Student: The target is a DUF302 domain-containing protein: MKYGILKETEYEFEEAIIKLNAELQKEGFGILMRIDLDEKFKAKLGIDFKKYTILGACNPKNAHKAILAEENVGLFLPCNVIVYEKGEKTVVAAIKPTIAMSSTENDAVYEIAKEIEESLKRAINSL

The starting minibinder is: GRARRGKRYGFVLKNGSKQLAAYAMARLLIKKFENKDPDLVDLAEDLADDVMDGEKLDEDDLEELAQMLRKNGMSEDRVQEVMKILRAAN

All structures and outcomes here are computed predictions, not experimental measurements.

The first edit is p.Ser17His, in helix 1. The starting binder has no reliable pose, so Ser17 has no contacts to describe. How would affinity compare?

Tutor: Predicted affinity is higher, and this becomes the template. His17 hydrogen-bonds to target Asn21 and the backbone of Phe29, and rests against target Asn21, Leu24, Gln25, Gly30 and Ile31. Its ring probably anchors the binder by combining polar bonds with packing beyond serine's reach.

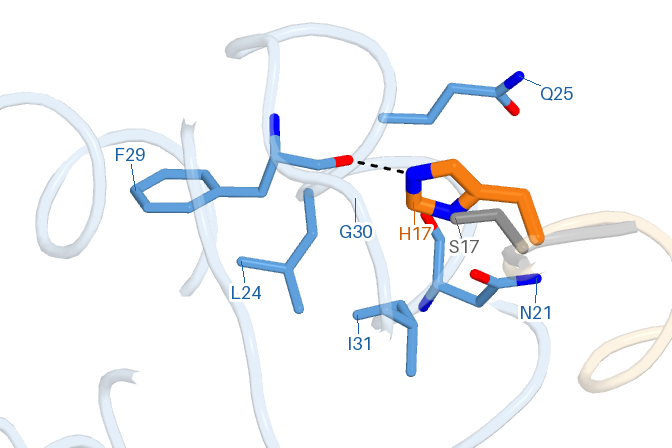
The edit p.Ser17His beside target Asn21, Gln25, Phe29 and Ile31, with the old side chain gray, the new one orange and target residues blue. Dashes in these pictures mark polar contacts in a single prediction; the text follows the consensus of the predictions, so the two can differ.

Student: Binder Gln67, in helix 3, makes no lasting target contact. Is p.Gln67Glu a stronger or weaker candidate?

Tutor: Neither; it is predicted to be about equivalent, so the template stays. Glutamate makes no lasting contact either, which probably explains why its charge matters little.

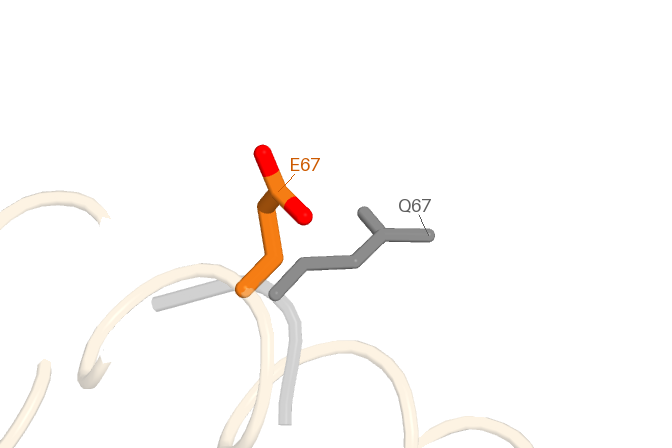
The edit p.Gln67Glu, with no target residue close enough to draw.

Student: Binder Phe11, in strand 1, pairs backbones with target Arg34 and leans against it. In helix 1, Tyr23 also touches Arg34, while Ala24 meets target Ile17 and Ile18. Is p.Phe11Leu + p.Tyr23Phe + p.Ala24Trp enhancing, neutral or detrimental?

Tutor: Strongly detrimental in the prediction, with no dependable pose. Tryptophan may be too bulky for alanine's space, but no single edit can be blamed.

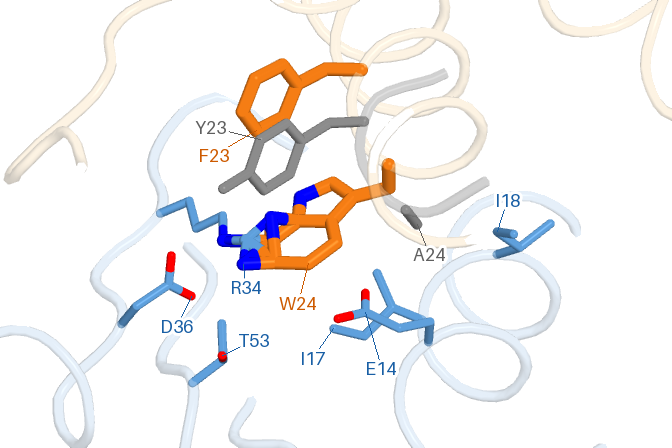
The edits p.Ala24Trp and p.Tyr23Phe near target Glu14, Ile17, Ile18 and Arg34.

Student: Binder Leu28, in helix 1, lies against target Glu14 and Glu15. What does p.Leu28Tyr do to the interaction?

Tutor: Nothing notable; the modelled interaction holds, and the template keeps leucine. Tyrosine touches target Glu12 and Glu14, apparently trading one contact for another.

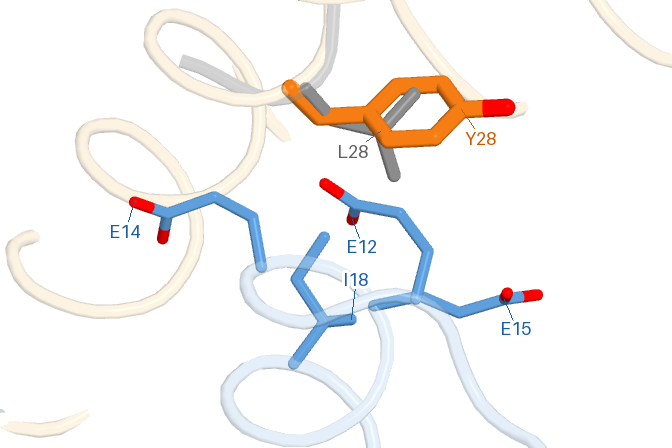
The edit p.Leu28Tyr near target Glu12, Glu14, Glu15 and Ile18.

Student: Imagine changing only p.His17Met, replacing the ring that bonds to target Asn21 and Phe29. How would affinity compare?

Tutor: Predicted affinity is far lower, and the binder has no trustworthy placement. Methionine can pack but cannot reproduce the ring's hydrogen bonds, suggesting that they help position the binder.

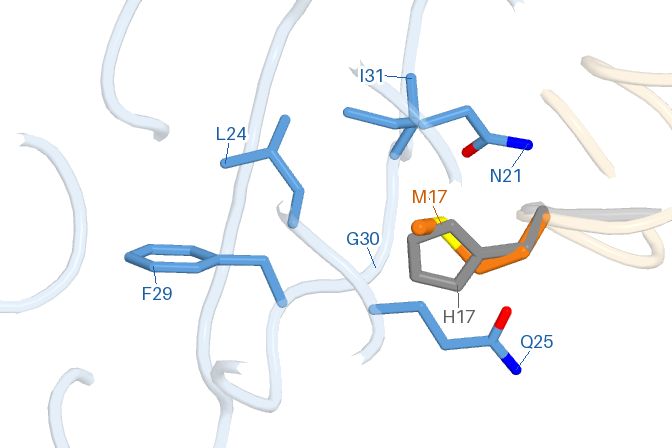
The edit p.His17Met near target Asn21, Gln25, Phe29 and Ile31.

Student: Binder Gly10, in strand 1, grazes target Arg34 and Ile35. Would p.Gly10Ala be stronger or weaker?

Tutor: Stronger, the prediction suggests, and it becomes the template. Alanine still only grazes those residues. Elsewhere, binder Tyr9 gains packing against target Asp36 and binder Ala24 against target Glu14, while binder Leu20 leaves target Arg34. Being less flexible than glycine, alanine may steady the strand.

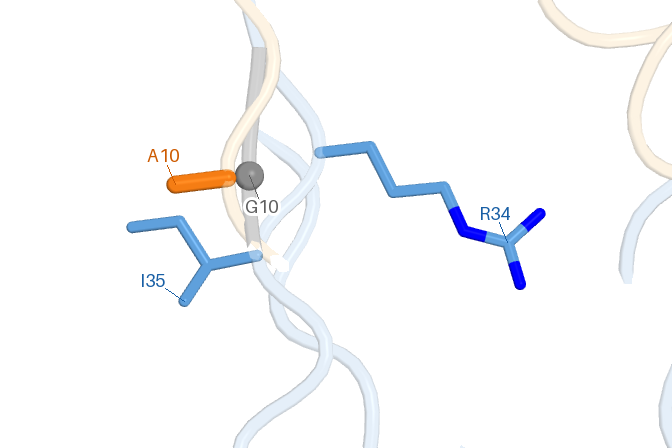
The edit p.Gly10Ala beside target Arg34 and Ile35.

Student: Binder Ala21, in helix 1, brushes target Ile18 and Asn21. In helix 4, Val82 has no stable contact and Ile85 just reaches target Ile18. How would you classify p.Ala21Asn + p.Val82Ile + p.Ile85Met?

Tutor: Enhancing, as modelled, and all three edits enter the template. Binder Asn21 hydrogen-bonds to target Asn21, Met85 settles against target Ile18, and Ile82 remains out of steady contact. Three contacts disappear: binder Lys7's salt bridge to target Glu39, His17's bond to the target Asn21 backbone, and Ala24's packing against target Ile17. The new bond and hydrophobic contact may outweigh these losses, though no edit is isolated.

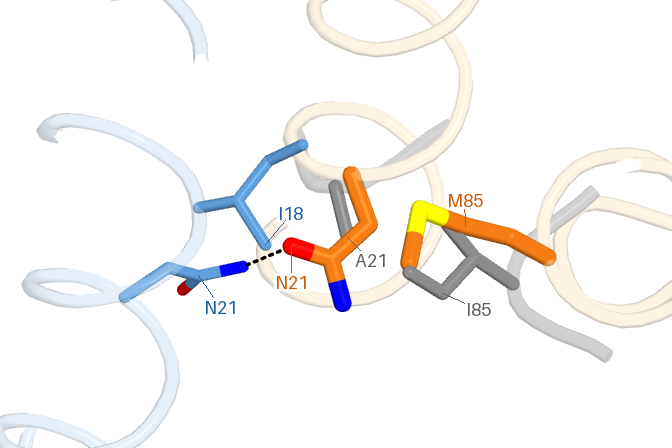
The edits p.Ala21Asn and p.Ile85Met beside target Ile18 and Asn21.

Student: Binder Tyr9, in a loop, pairs backbones with target Asp36 and touches it along with Glu39, Lys40 and Ala43. Binder Phe11 pairs with target Arg34, and Ala24 meets target Glu14 and Ile18. What does p.Tyr9Asp + p.Phe11Tyr + p.Ala24Arg do?

Tutor: It greatly loosens the predicted interaction, leaving no convincing pose. Aspartate removes an aromatic surface and brings negative charge near acidic target residues, while arginine may crowd the helix contact. Any of the three edits could contribute.

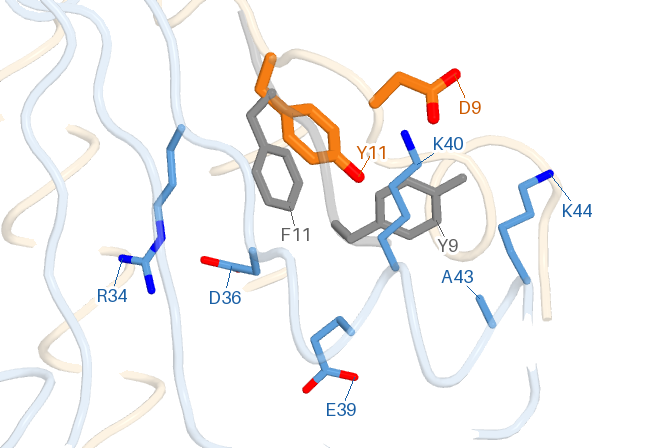
The edits p.Tyr9Asp and p.Phe11Tyr, laid onto the template's pose, near target Arg34, Asp36, Glu39 and Lys40.

Student: Binder Leu28 still touches target Glu14 and Glu15. How would affinity compare with p.Leu28Tyr on this newer template?

Tutor: Computed affinity is comparable, so leucine stays. Tyrosine keeps both contacts, while binder Arg27 loses its salt bridge to target Glu14. The site seems to accommodate a ring without rewarding it.

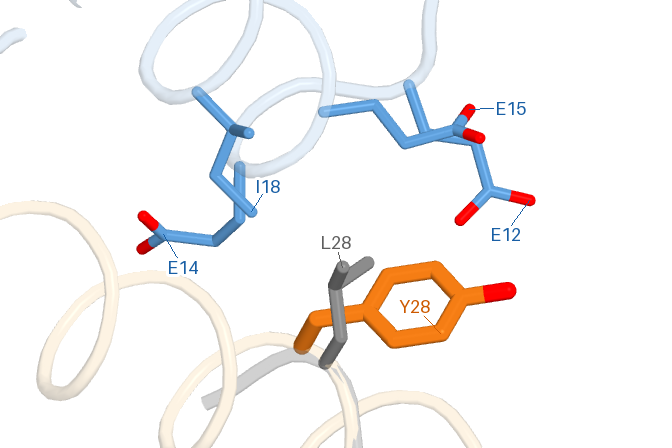
The edit p.Leu28Tyr beside target Glu12, Glu14, Glu15 and Ile18.

Student: Binder Arg8, in a loop, only skims target Glu39. Is p.Arg8Tyr a stronger or weaker candidate?

Tutor: Much weaker, by prediction. Tyrosine finds no steady contact, and binder Lys7 stops packing against target Glu39. Losing positive charge near that glutamate may matter, but the contacts hardly explain so large a drop.

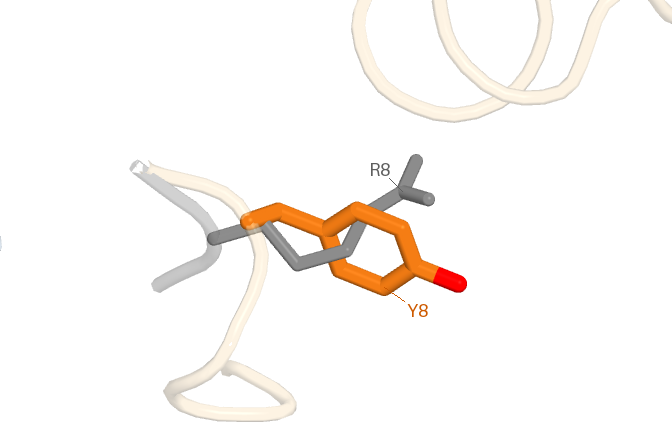
The edit p.Arg8Tyr, with no target residue near enough to show.

Student: Binder Asn15 sits in a loop without persistent target contact. Is p.Asn15Gly enhancing, neutral or detrimental?

Tutor: It is predicted to be enhancing, and joins the template. Glycine has no persistent contact either, so contacts do not explain the gain. It may ease the turn into helix 1.

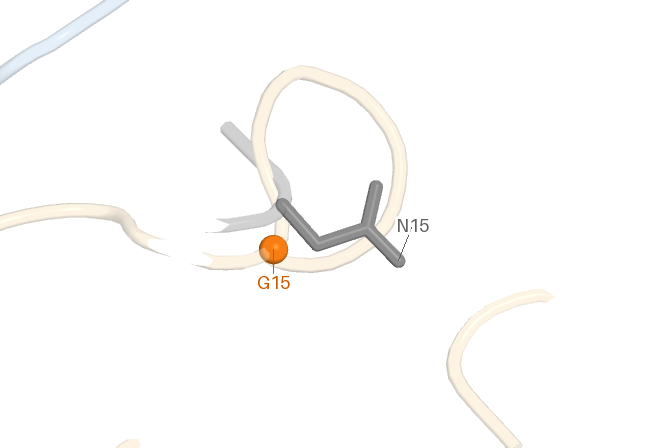
The edit p.Asn15Gly, with no target residue within drawing range.

Student: Binder His17 now bonds to target Asn21 and the Phe29 backbone, and nestles against Asn21, Gln25, Gly30 and Ile31. What does p.His17Glu do?

Tutor: It sharply loosens the modelled interaction. Glutamate keeps the backbone bond to target Asn21 and both touches and bonds to Gln25, but loses the other contacts. Binder Leu20 also leaves target Leu55. A likely reason is that a carboxylate cannot donate a hydrogen bond to a backbone carbonyl.

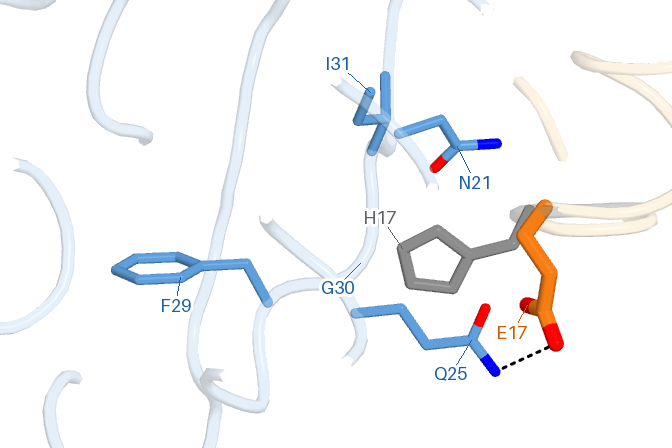
The edit p.His17Glu near target Asn21, Gln25, Phe29, Gly30 and Ile31.

Student: Suppose p.His17Phe replaces that same histidine. How would affinity compare?

Tutor: Expected affinity is far lower. Phenylalanine keeps the backbone bond to target Asn21 and touches Asn21 and Gln25, but the side-chain hydrogen bonds vanish, and binder Leu20 again leaves target Leu55. With serine, methionine and glutamate also faring worse, the site appears to want a compact ring that can hydrogen-bond.

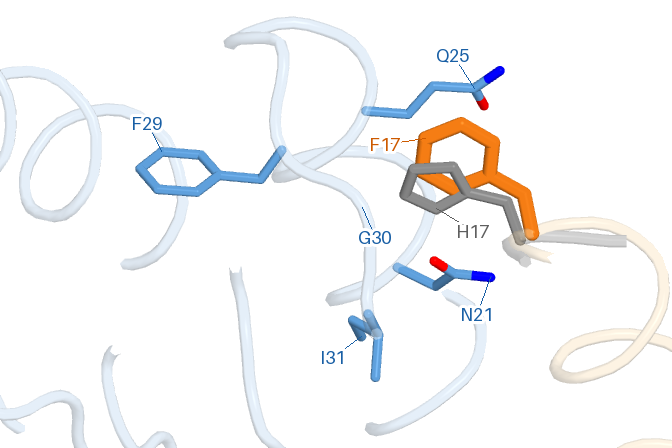
The edit p.His17Phe near target Asn21, Gln25, Phe29, Gly30 and Ile31.

Student: Binder Ala10 lightly touches target Arg34 and Ile35. Would p.Ala10Ser be stronger or weaker?

Tutor: Weaker, according to the prediction. Serine makes the same light contacts, so they offer no explanation. A small nonpolar side chain may suit this strand better than a hydroxyl or flexible glycine.

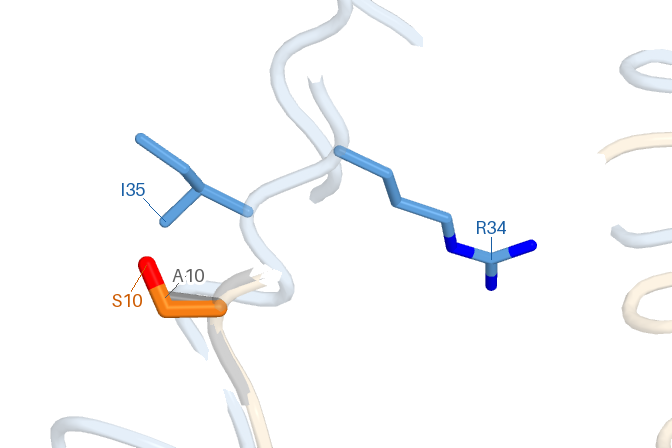
The edit p.Ala10Ser beside target Arg34 and Ile35.

Student: Binder Gly16, in the loop before helix 1, scarcely reaches target Ile31. How would you classify p.Gly16Gln?

Tutor: Strongly detrimental to predicted affinity. Glutamine lies against target Ile31 and bonds to its backbone, so added contacts alone would mislead here. The turn may need a backbone shape that glycine adopts more easily.

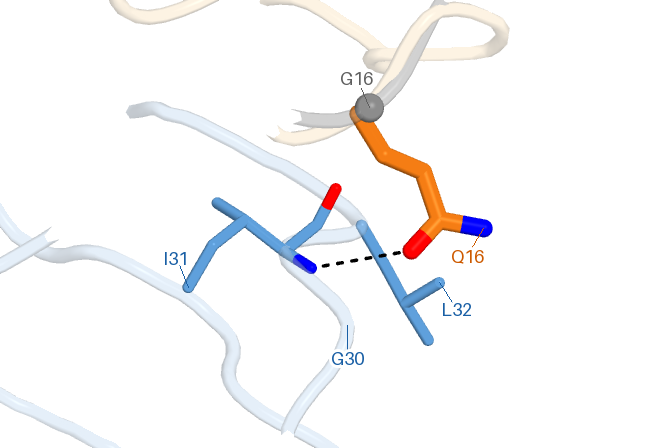
The edit p.Gly16Gln beside target Gly30, Ile31 and Leu32.

Student: Binder Lys7 touches target Glu39 and, in this template, forms a salt bridge with it. Tyr9 meets target Asp36, Glu39, Lys40 and Ala43, and Leu28 meets target Glu14 and Glu15. What does p.Lys7Ala + p.Tyr9Trp + p.Leu28Phe do?

Tutor: It loosens the computed interaction. Ala7 has no steady contact. Trp9 keeps the backbone pairing with target Asp36 and lies against Ile35, Glu39 and Lys40, while Phe28 adds target Glu12. Binder Ala10 gains packing against target Ile35, and binder Met25 loses target Ile18. The missing salt bridge is a plausible cause, but the edits cannot be separated.

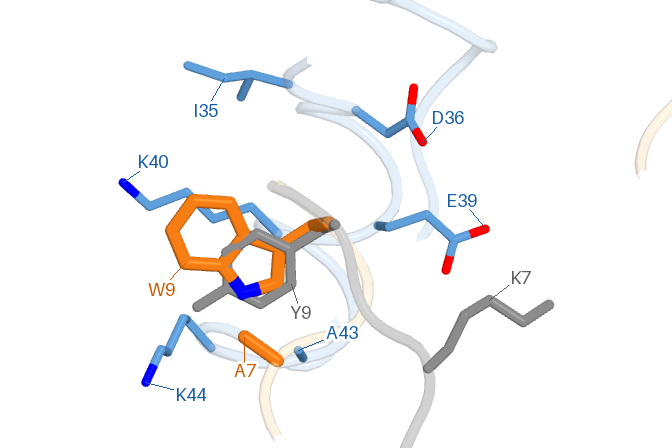
The edits p.Tyr9Trp and p.Lys7Ala near target Ile35, Asp36, Glu39, Lys40 and Ala43.

Student: Which design is best overall?

Tutor: The one carrying p.Gly10Ala + p.Asn15Gly + p.Ser17His + p.Ala21Asn + p.Val82Ile + p.Ile85Met. It has a confidently modelled interface and is predicted to be far better than the start. Its sequence is: GRARRGKRYAFVLKGGHKQLNAYAMARLLIKKFENKDPDLVDLAEDLADDVMDGEKLDEDDLEELAQMLRKNGMSEDRVQEIMKMLRAAN

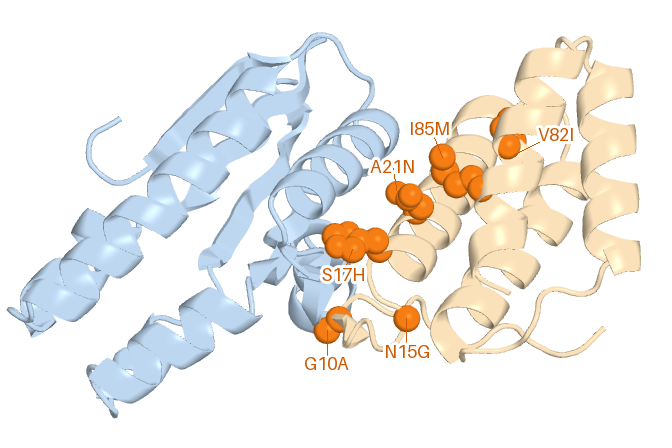
The whole final complex, with the target pale blue, the binder pale orange and side chains that differ from the start as orange spheres.

Student: What does this target want from a binder?

Tutor: The predictions favor histidine at binder position 17, bonding to target Asn21 and Phe29. Binder Tyr9, Phe11 and Leu13 pair backbones with target Asp36, Arg34 and Leu32 and supply aromatic or hydrophobic packing. Nonpolar Leu20, Ala24, Met25 and Met85 cover the patch around target Ile17 and Ile18, with binder Asn21 adding a hydrogen bond.

They also favor positive side chains at 7 and 8 near target Glu39, alanine at 10, and glycine at 15 and 16. Position 28 accepts leucine or tyrosine, and 67 glutamine or glutamate. They argue against replacing His17, Gly16 or Arg8 and, less certainly because those edits come in groups, against bulk at 24 or an acid at 9.